Side-chain edits in a minibinder against an Oxalobacteraceae HAD family hydrolase

The site on this HAD family hydrolase from Oxalobacteraceae is a mixed surface of loops and short helical stretches. Aromatic rings and prolines lie beside exposed backbone groups and arginine, so a binder has to cover nonpolar patches while accommodating their polar neighbours.

Target sequence: MLLFLDIDGVLHPHVVYDQGLLLTHRPALEAVLRALPVVDIVISSTWRTTRTLAELRALFSEDIAPRIVSVTPQWTEVQGDDSWGTYVRQSEIEAWLRANGRPWEEWVALDDQPALFRPFCKNLVRTCAETGLDEATCVTLLERLKPQN

Starting binder, a helical protein of 94 residues: SEREAREAVDFARRVLPPPFDEERFRRVMLRIFRGEDAAIEDIERFLAQFADRYAYYRRLLRSSSDSGAVRNILNKIRYYSGILREGLAAARAR

Here is the predicted structure of the unmutated complex.
């Protein structure tokens, strides 16, 4: 089970005017991840374009940081100009799964932008962009990341 | 859901030129989001309107300085056109 994690609109509101609000929902996400220790994390956020994996790990608590195993490729590197109009975040995720030999693995994306995923994408747990991760979404996320029978 | 239909209407109002039958669009999108059938003629009409606007914004992106706003519009047109196509396929399968 893999979690593809966005940051803006997830760990904090999509637009942050006060830098003190950055990562305000990190403790809530980490509580879910501690309840489900088998889940590994891949960063799908645009933050991956300006930060190394080590720098992205440093945003998290020491027990969670090692579970952030990778970042998704950028769409422009995967498909070229004619494909930029596809479902960009989902295409980046699926490219990562293929490149890592895991195309059949169960995955969840936590993201505030449904237009970056195929219509009715079952893998998407949608946050509210204006607030980020909330308690109801944490309950949904916990249920979706649980091992299936 | 009603939220998803409202978001679709708010977007369509910004990008589709007048006249735009907002109430009919809202009803079509709500039925599709609920997994219900919507009228094929209505779906096809809105798909055609979005296709015309997609072509317009794609040309705008190529001929202007790079704009995140234009890219976001194109992403949303693709998404809502995809929703409409899923609804069309469902209605035709009946």
């Amino acid at each position: 089970m893999l979690l593809f994690l966005d940051i803006d609109g997830v760990l904090h509101p999509h637009v942050v005017y006060d830098q003190g609000l950055l990562l305000t929902h990190r403790p809530a996400l980490e509580a879910v991840l501690r309840a489900l220790p088998v889940v590994d994390i891949v960063i799908s956020s645009t933050w991956r374009t300006t930060r190394t994996l080590a720098e992205l790990r440093a945003l998290f608590s020491e027990d969670i940081a090692p579970r952030i195993v990778s970042v998704t490729p950028q769409w422009t590197e995967v498909q070229g100009d004619d494909s930029w109009g596809t479902y960009v975040r989902q295409s980046e995720i699926e490219a990562w799964l293929r490149a890592n030999g895991r195309p059949w693995e169960e995955w969840v994306a936590l993201d505030d932008q449904p237009a970056l995923f195929r219509p009715f994408c079952k893998n998407l747990v949608r946050t509210c962009a204006e607030t980020g991760l909330d308690e109801a979404t944490c309950v949904t996320l916990l249920e979706r990341l649980k091992p299936q029978n | 859901s009603e939220r998803e239909a409202r978001e679709a209407v708010d977007f369509a109002r910004r990008v589709l030129p007048p006249p735009f039958d907002e109430e009919r669009f809202r009803r079509v999108m709500l039925r599709i989001f609920r997994g219900e059938d919507a009228a094929i003629e209505d779906i096809e009409r809105f798909l055609a309107q979005f296709a015309d606007r997609y072509a317009y914004y794609r040309r705008l992106l190529r001929s202007s300085s790079d704009s995140g706003a234009v890219r976001n519009i194109l992403n949303k047109i693709r998404y809502y056109s995809g929703i409409l196509r899923e609804g069309l396929a469902a209605a035709r399968a009946r």

All structures and outcomes here are computed predictions, and none is measured in an assay. Each design is made from, and compared with, the best one so far, called the reference. Edits always refer to binder residues.

The first design makes R78Q/Y79N in helix 4. R78 hydrogen bonds to the backbone of target G85 and rests against G85 and Y87, while Y79 covers target P114, A115 and P119. Predicted binding is greatly reduced. The complex can no longer be modelled reliably. A small amide is probably a poor substitute for a ring on this nonpolar patch, although the paired edits cannot be separated.

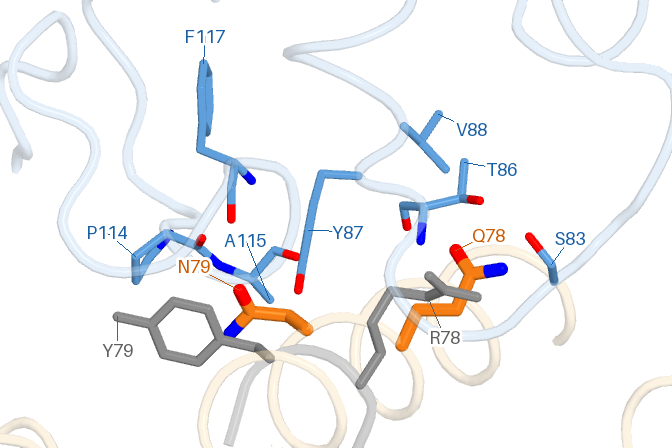
R78Q/Y79N near target T86, Y87, P114 and A115, with old side chains gray, new ones orange and target residues blue. Throughout, dashed lines are the polar contacts of just the one model drawn; some don't hold up in repeat predictions, and the text doesn't count them.

N75R lengthens a helix 4 residue that only grazes target W84, T86, A115 and L116. The modelled interaction gets much weaker. No dependable binding geometry emerges to explain it. One possibility is that a new arginine, a helical turn from binder R78, crowds that residue and repels its charge.

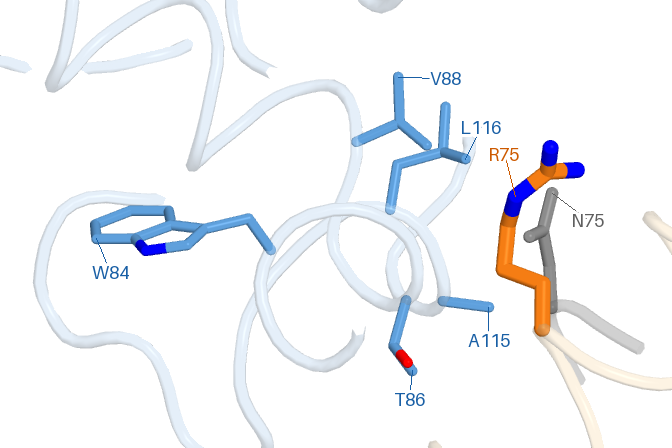
N75R with target W84, T86, V88, A115 and L116.

R78A removes the long side chain that reaches the backbone of target G85 and lies along Y87. Predicted binding is improved, and this design becomes the reference. A78 makes only light contact with target W84, T86 and Y87. The hydrogen bond is evidently dispensable, and a small residue that favors helices may fit beside this loop more easily.

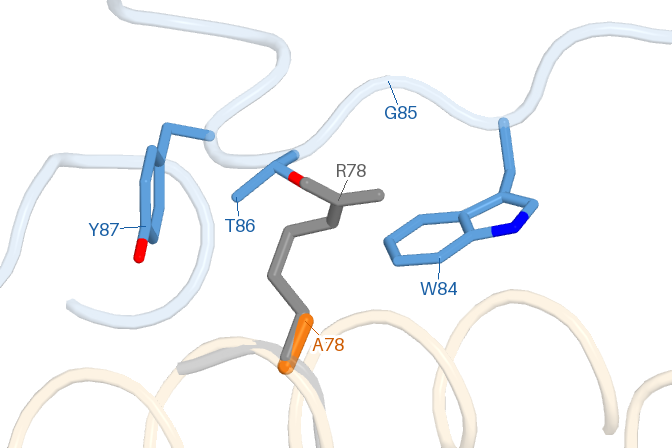
R78A with target W84, G85, T86 and Y87.

Y79M replaces the ring covering target P114, A115 and P119 with a flexible nonpolar chain. The predicted effect is strongly negative. The binder's placement becomes uncertain. This single edit suggests that hydrophobicity alone is insufficient, and that the prolines favor the broad, flat face of an aromatic ring.

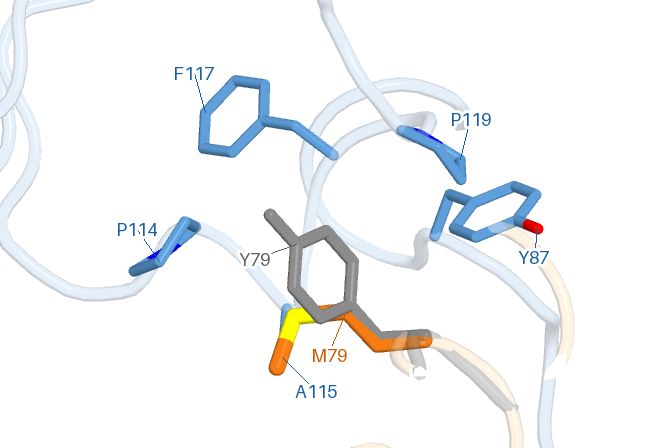
Y79M laid onto the reference pose, with target Y87, P114, A115 and P119.

N75R/K76R changes adjacent residues, now in the presence of A78. N75 brushes target W84, G85, A115 and L116, and K76 brushes A115. The pair is expected to hurt considerably. Yet R75 hydrogen bonds to the backbone of target W84 and G85 and lies against G85 and V88, while R76 remains at the edge of A115. These contacts do not explain the loss.

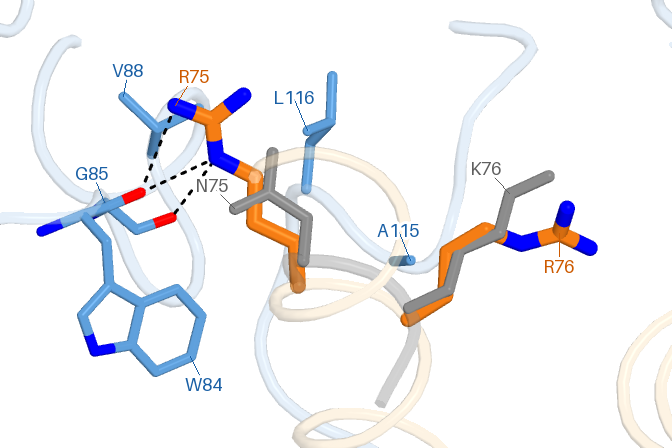
N75R/K76R with target W84, G85, V88, A115 and L116.

Y79K/E86K puts lysine in place of both the tyrosine on the target's P114, A115 and P119 patch and a glutamate resting against target F120. Predicted binding falls sharply. Neither lysine can be placed with confidence at the interface. Losing the ring could be enough to account for this, leaving the role of E86 unresolved.

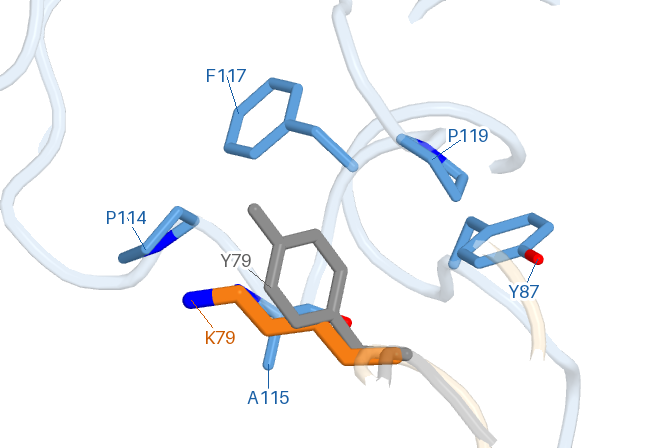
Y79K laid onto the reference pose, with target Y87, P114, A115 and P119.

In E4L/R58F, the helix 1 glutamate being replaced is in slight contact with target R126, and the helix 3 arginine lies against target W84. The modelled interaction is far weaker. No reliable arrangement of the chains results. Arginine can pair its positive charge with a tryptophan ring in a way phenylalanine cannot, but lost attraction between E4 and R126 may also matter.

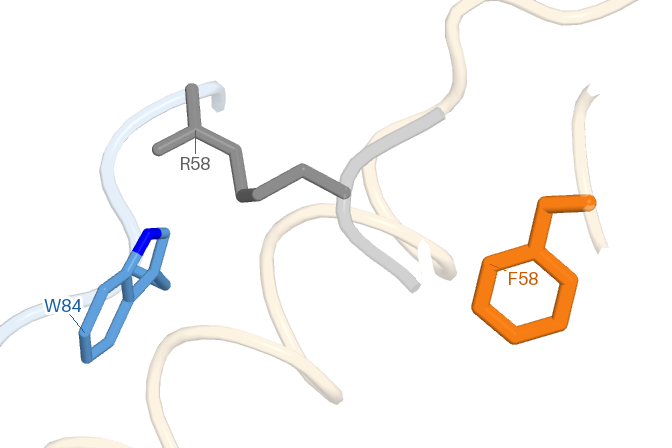
R58F laid onto the reference pose, with target W84.

E7S takes away the helix 1 carboxylate that forms a salt bridge with target R126. The result is a large reduction in predicted binding. The binder no longer settles convincingly on the target. Serine is short and neutral, so this isolated edit points to the charge pair as an anchor.

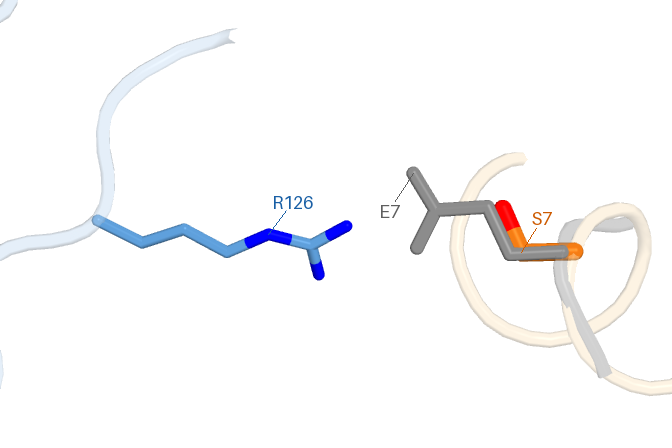
E7S with target R126.

E4K/A78N reverses the charge at the fringe of target R126 and enlarges the alanine that skims target W84, T86 and Y87. The predicted effect is negative. The binder shifts, and K4 has no persistent contact. N78 meets W84 and hydrogen bonds to the backbone of target G85 and T86, while binder R58 reaches target D81 and D82 and binder S81 meets W84. The added contacts apparently fail to offset the displacement or the charge reversal.

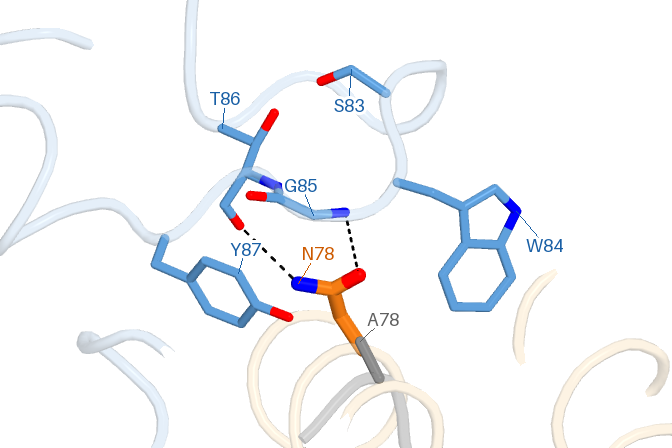
A78N with target S83, W84, G85, T86 and Y87.

R71K/Y79K alters a helix 4 arginine lightly touching target D81 and W84, together with the tyrosine over target P114, A115 and P119. This combination is expected to hurt badly. The modelled complex is again too uncertain to interpret. The loss matches every earlier replacement of Y79, so it says little about the conservative edit at 71.

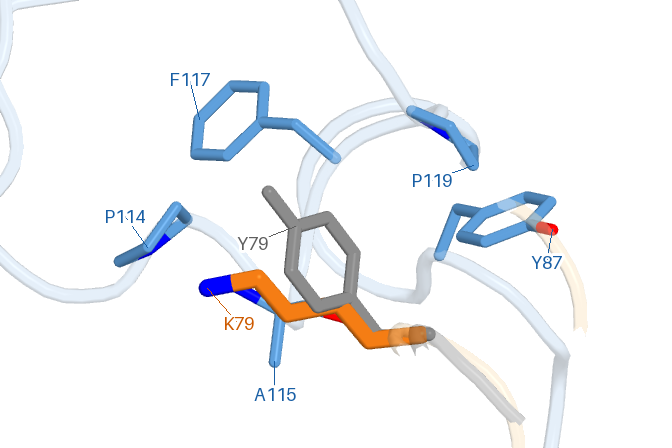
Y79K laid onto the reference pose, with target Y87, P114, A115 and P119.

S1A/N75R combines an edit at the binder's N terminus, which has no lasting target contact, with one at the asparagine grazing target W84, G85, A115 and L116. The modelled interaction gets stronger, and both edits enter the reference. A1 stays off the interface, while R75 hydrogen bonds to the backbone of target W84 and G85 and lies against W84 and V88.

Arginine plausibly suits this loop because it can reach and donate to exposed carbonyls. However, N75R also appears in designs with large predicted losses, one retaining R78 and one carrying K76R. Any benefit seems to depend on context, and a contribution from S1A cannot be excluded.

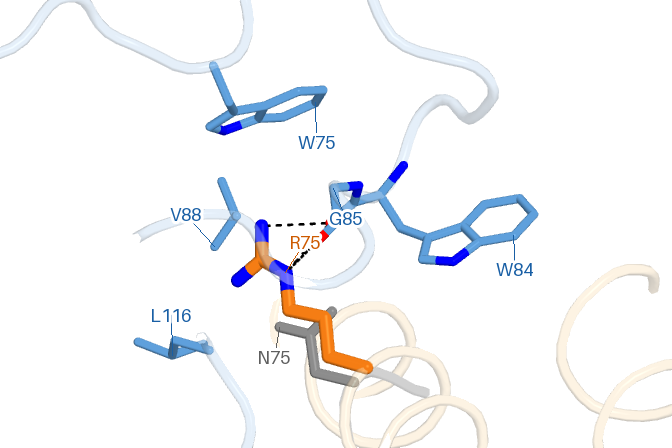
N75R with target W75, W84, G85, V88 and L116.

Y54G/Y56H removes two helix 3 tyrosines. Y54 both hydrogen bonds to and rests against target W84, whereas Y56 has no regular target contact. Predicted binding is improved, so the pair is carried forward. Neither new residue engages the target, but binder A78 now sits against target T86. Removing bulk may let the loop settle closer to helix 4, although neither edit is tested alone.

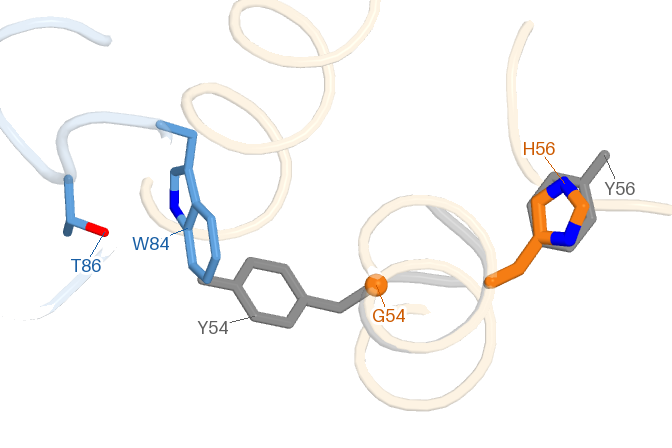
Y54G/Y56H with target W84 and T86.

A90R adds a long, charged side chain late in helix 4, where alanine makes no sustained contact. Predicted binding is essentially unchanged, and the reference stays. R90 also remains clear of the target, which probably explains the tolerance. The contact between binder A78 and target T86 lapses without evident cost.

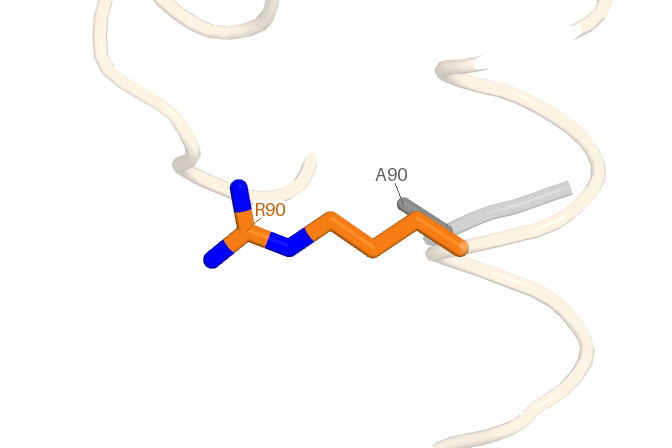
A90R, with no target residue close enough to be drawn.

E41A/K76I replaces a helix 3 glutamate away from the interface and the lysine at the margin of target A115. The predicted effect is neutral, and the edits are not kept. A41 remains out of contact, and I76 touches A115 as lightly as lysine does. Added hydrophobicity seems to offer little where so little surface is covered.

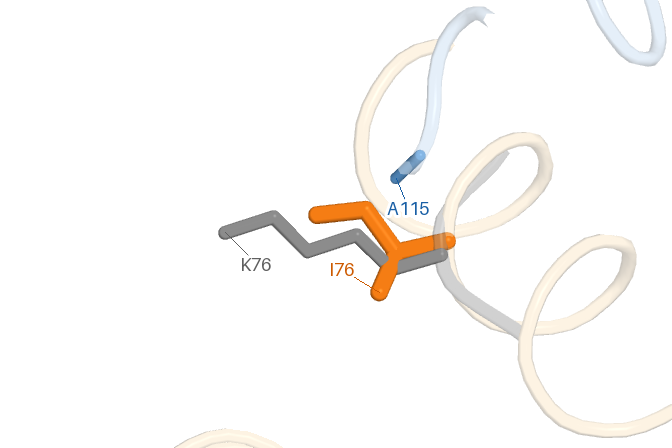
K76I with target A115.

G82V introduces a branched side chain in helix 4, at a glycine just within reach of target Y87 and P119. The modelled interaction weakens greatly. V82 presses against P119, but binder I32 loses target F120 and binder A78 loses target T86. The valine probably acts as a wedge where glycine allows a close approach.

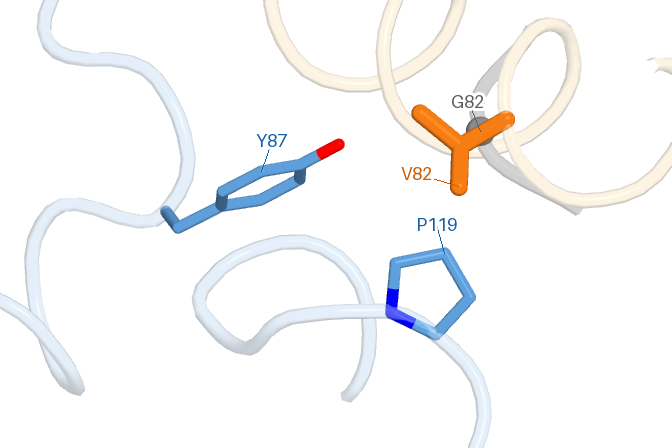
G82V with target Y87 and P119.

Q49H/A69L changes residues in helices 3 and 4, neither of which normally contacts the target. Predicted binding is reduced. The new side chains also stay off the interface. Binder L61 gains contact with target S83, while binder I32 and A78 part from target F120 and T86, respectively. An indirect change in helix arrangement is possible, but the contacts give no clear cause.

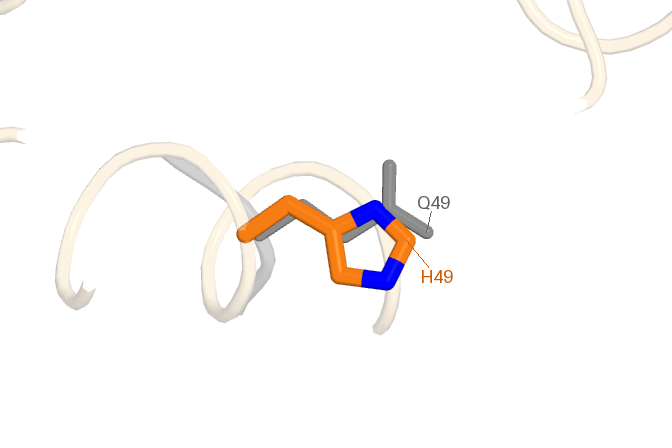
Q49H, with no target residue close enough to be drawn.

R75L/Y79I substitutes aliphatic residues for the arginine bonded to the backbone of target W84 and G85 and the tyrosine covering target P114, A115 and P119. The predicted effect is heavily negative. No trustworthy bound structure is obtained. Leucine's side chain cannot donate hydrogen bonds and isoleucine lacks a flat ring, so both edits may contribute.

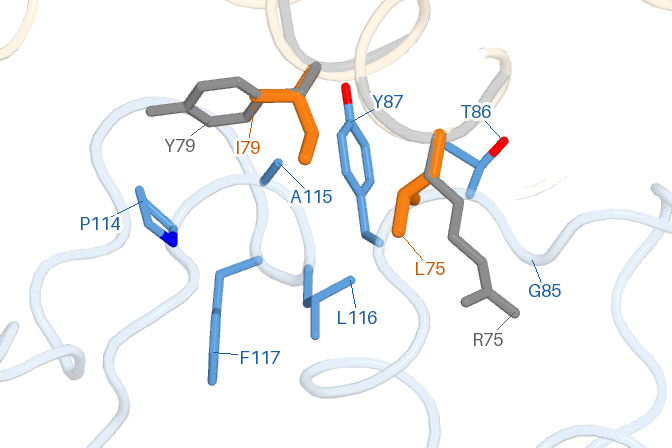
R75L/Y79I laid onto the reference pose, with target G85, T86, P114, A115 and L116.

R3I/R75E removes a helix 1 arginine lying against the like-charged target R126 and reverses the charge of the residue bonded to the target's W84 and G85 backbone. The pair is expected to hurt. I3 has no stable contact, and E75 only skirts target W84, G85, V88, A115 and L116. Glutamate cannot donate to backbone carbonyls, which may outweigh any relief of repulsion at position 3.

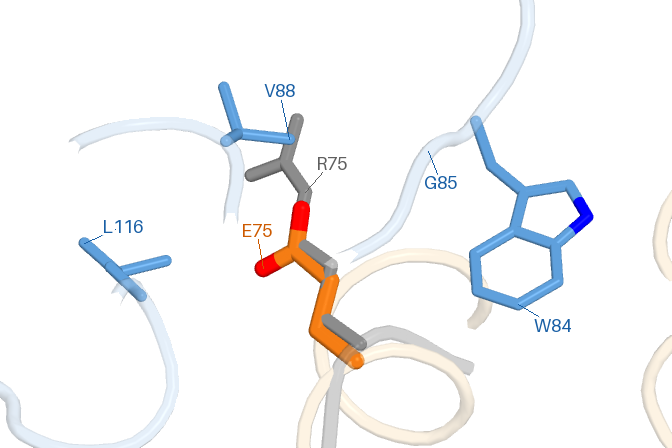
R75E with target W84, G85, V88 and L116.

The best design overall carries S1A/Y54G/Y56H/N75R/R78A. Its predicted binding is greatly improved over the start, and its interface is modelled with confidence.

Final sequence: AEREAREAVDFARRVLPPPFDEERFRRVMLRIFRGEDAAIEDIERFLAQFADRGAHYRRLLRSSSDSGAVRNILRKIAYYSGILREGLAAARAR

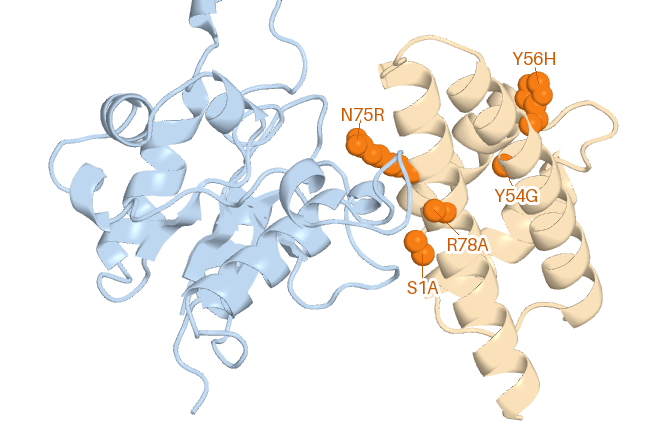
The final complex, with the target pale blue, the binder pale orange and side chains that differ from the start as orange spheres.

The predictions favor a binder that holds tyrosine at 79 over target P114, A115 and P119, and glutamate at 7 opposite target R126. Both lose heavily when edited alone, and every design without Y79 fares much worse. Nearby, they favor small residues: alanine at 78 beside the target's W84 to Y87 loop, and glycine at 82 beside P119. Arginine at 75 is favored for reaching the loop backbone, though only in designs that also carry A1 and A78.

The rest of the modelled interface surrounds two aromatic rings. Binder R58, L61, R71 and L74 enclose target W84, while binder I32, F33, I83 and E86 meet target F120, with I83 also touching P119. Nonpolar side chains and the long stems of charged ones suit these surfaces, though none of these positions is tested alone. The predictions argue against replacing the ring at 79, removing the charge at 7, or adding bulk at 78 and 82, even where a larger residue offers extra contacts.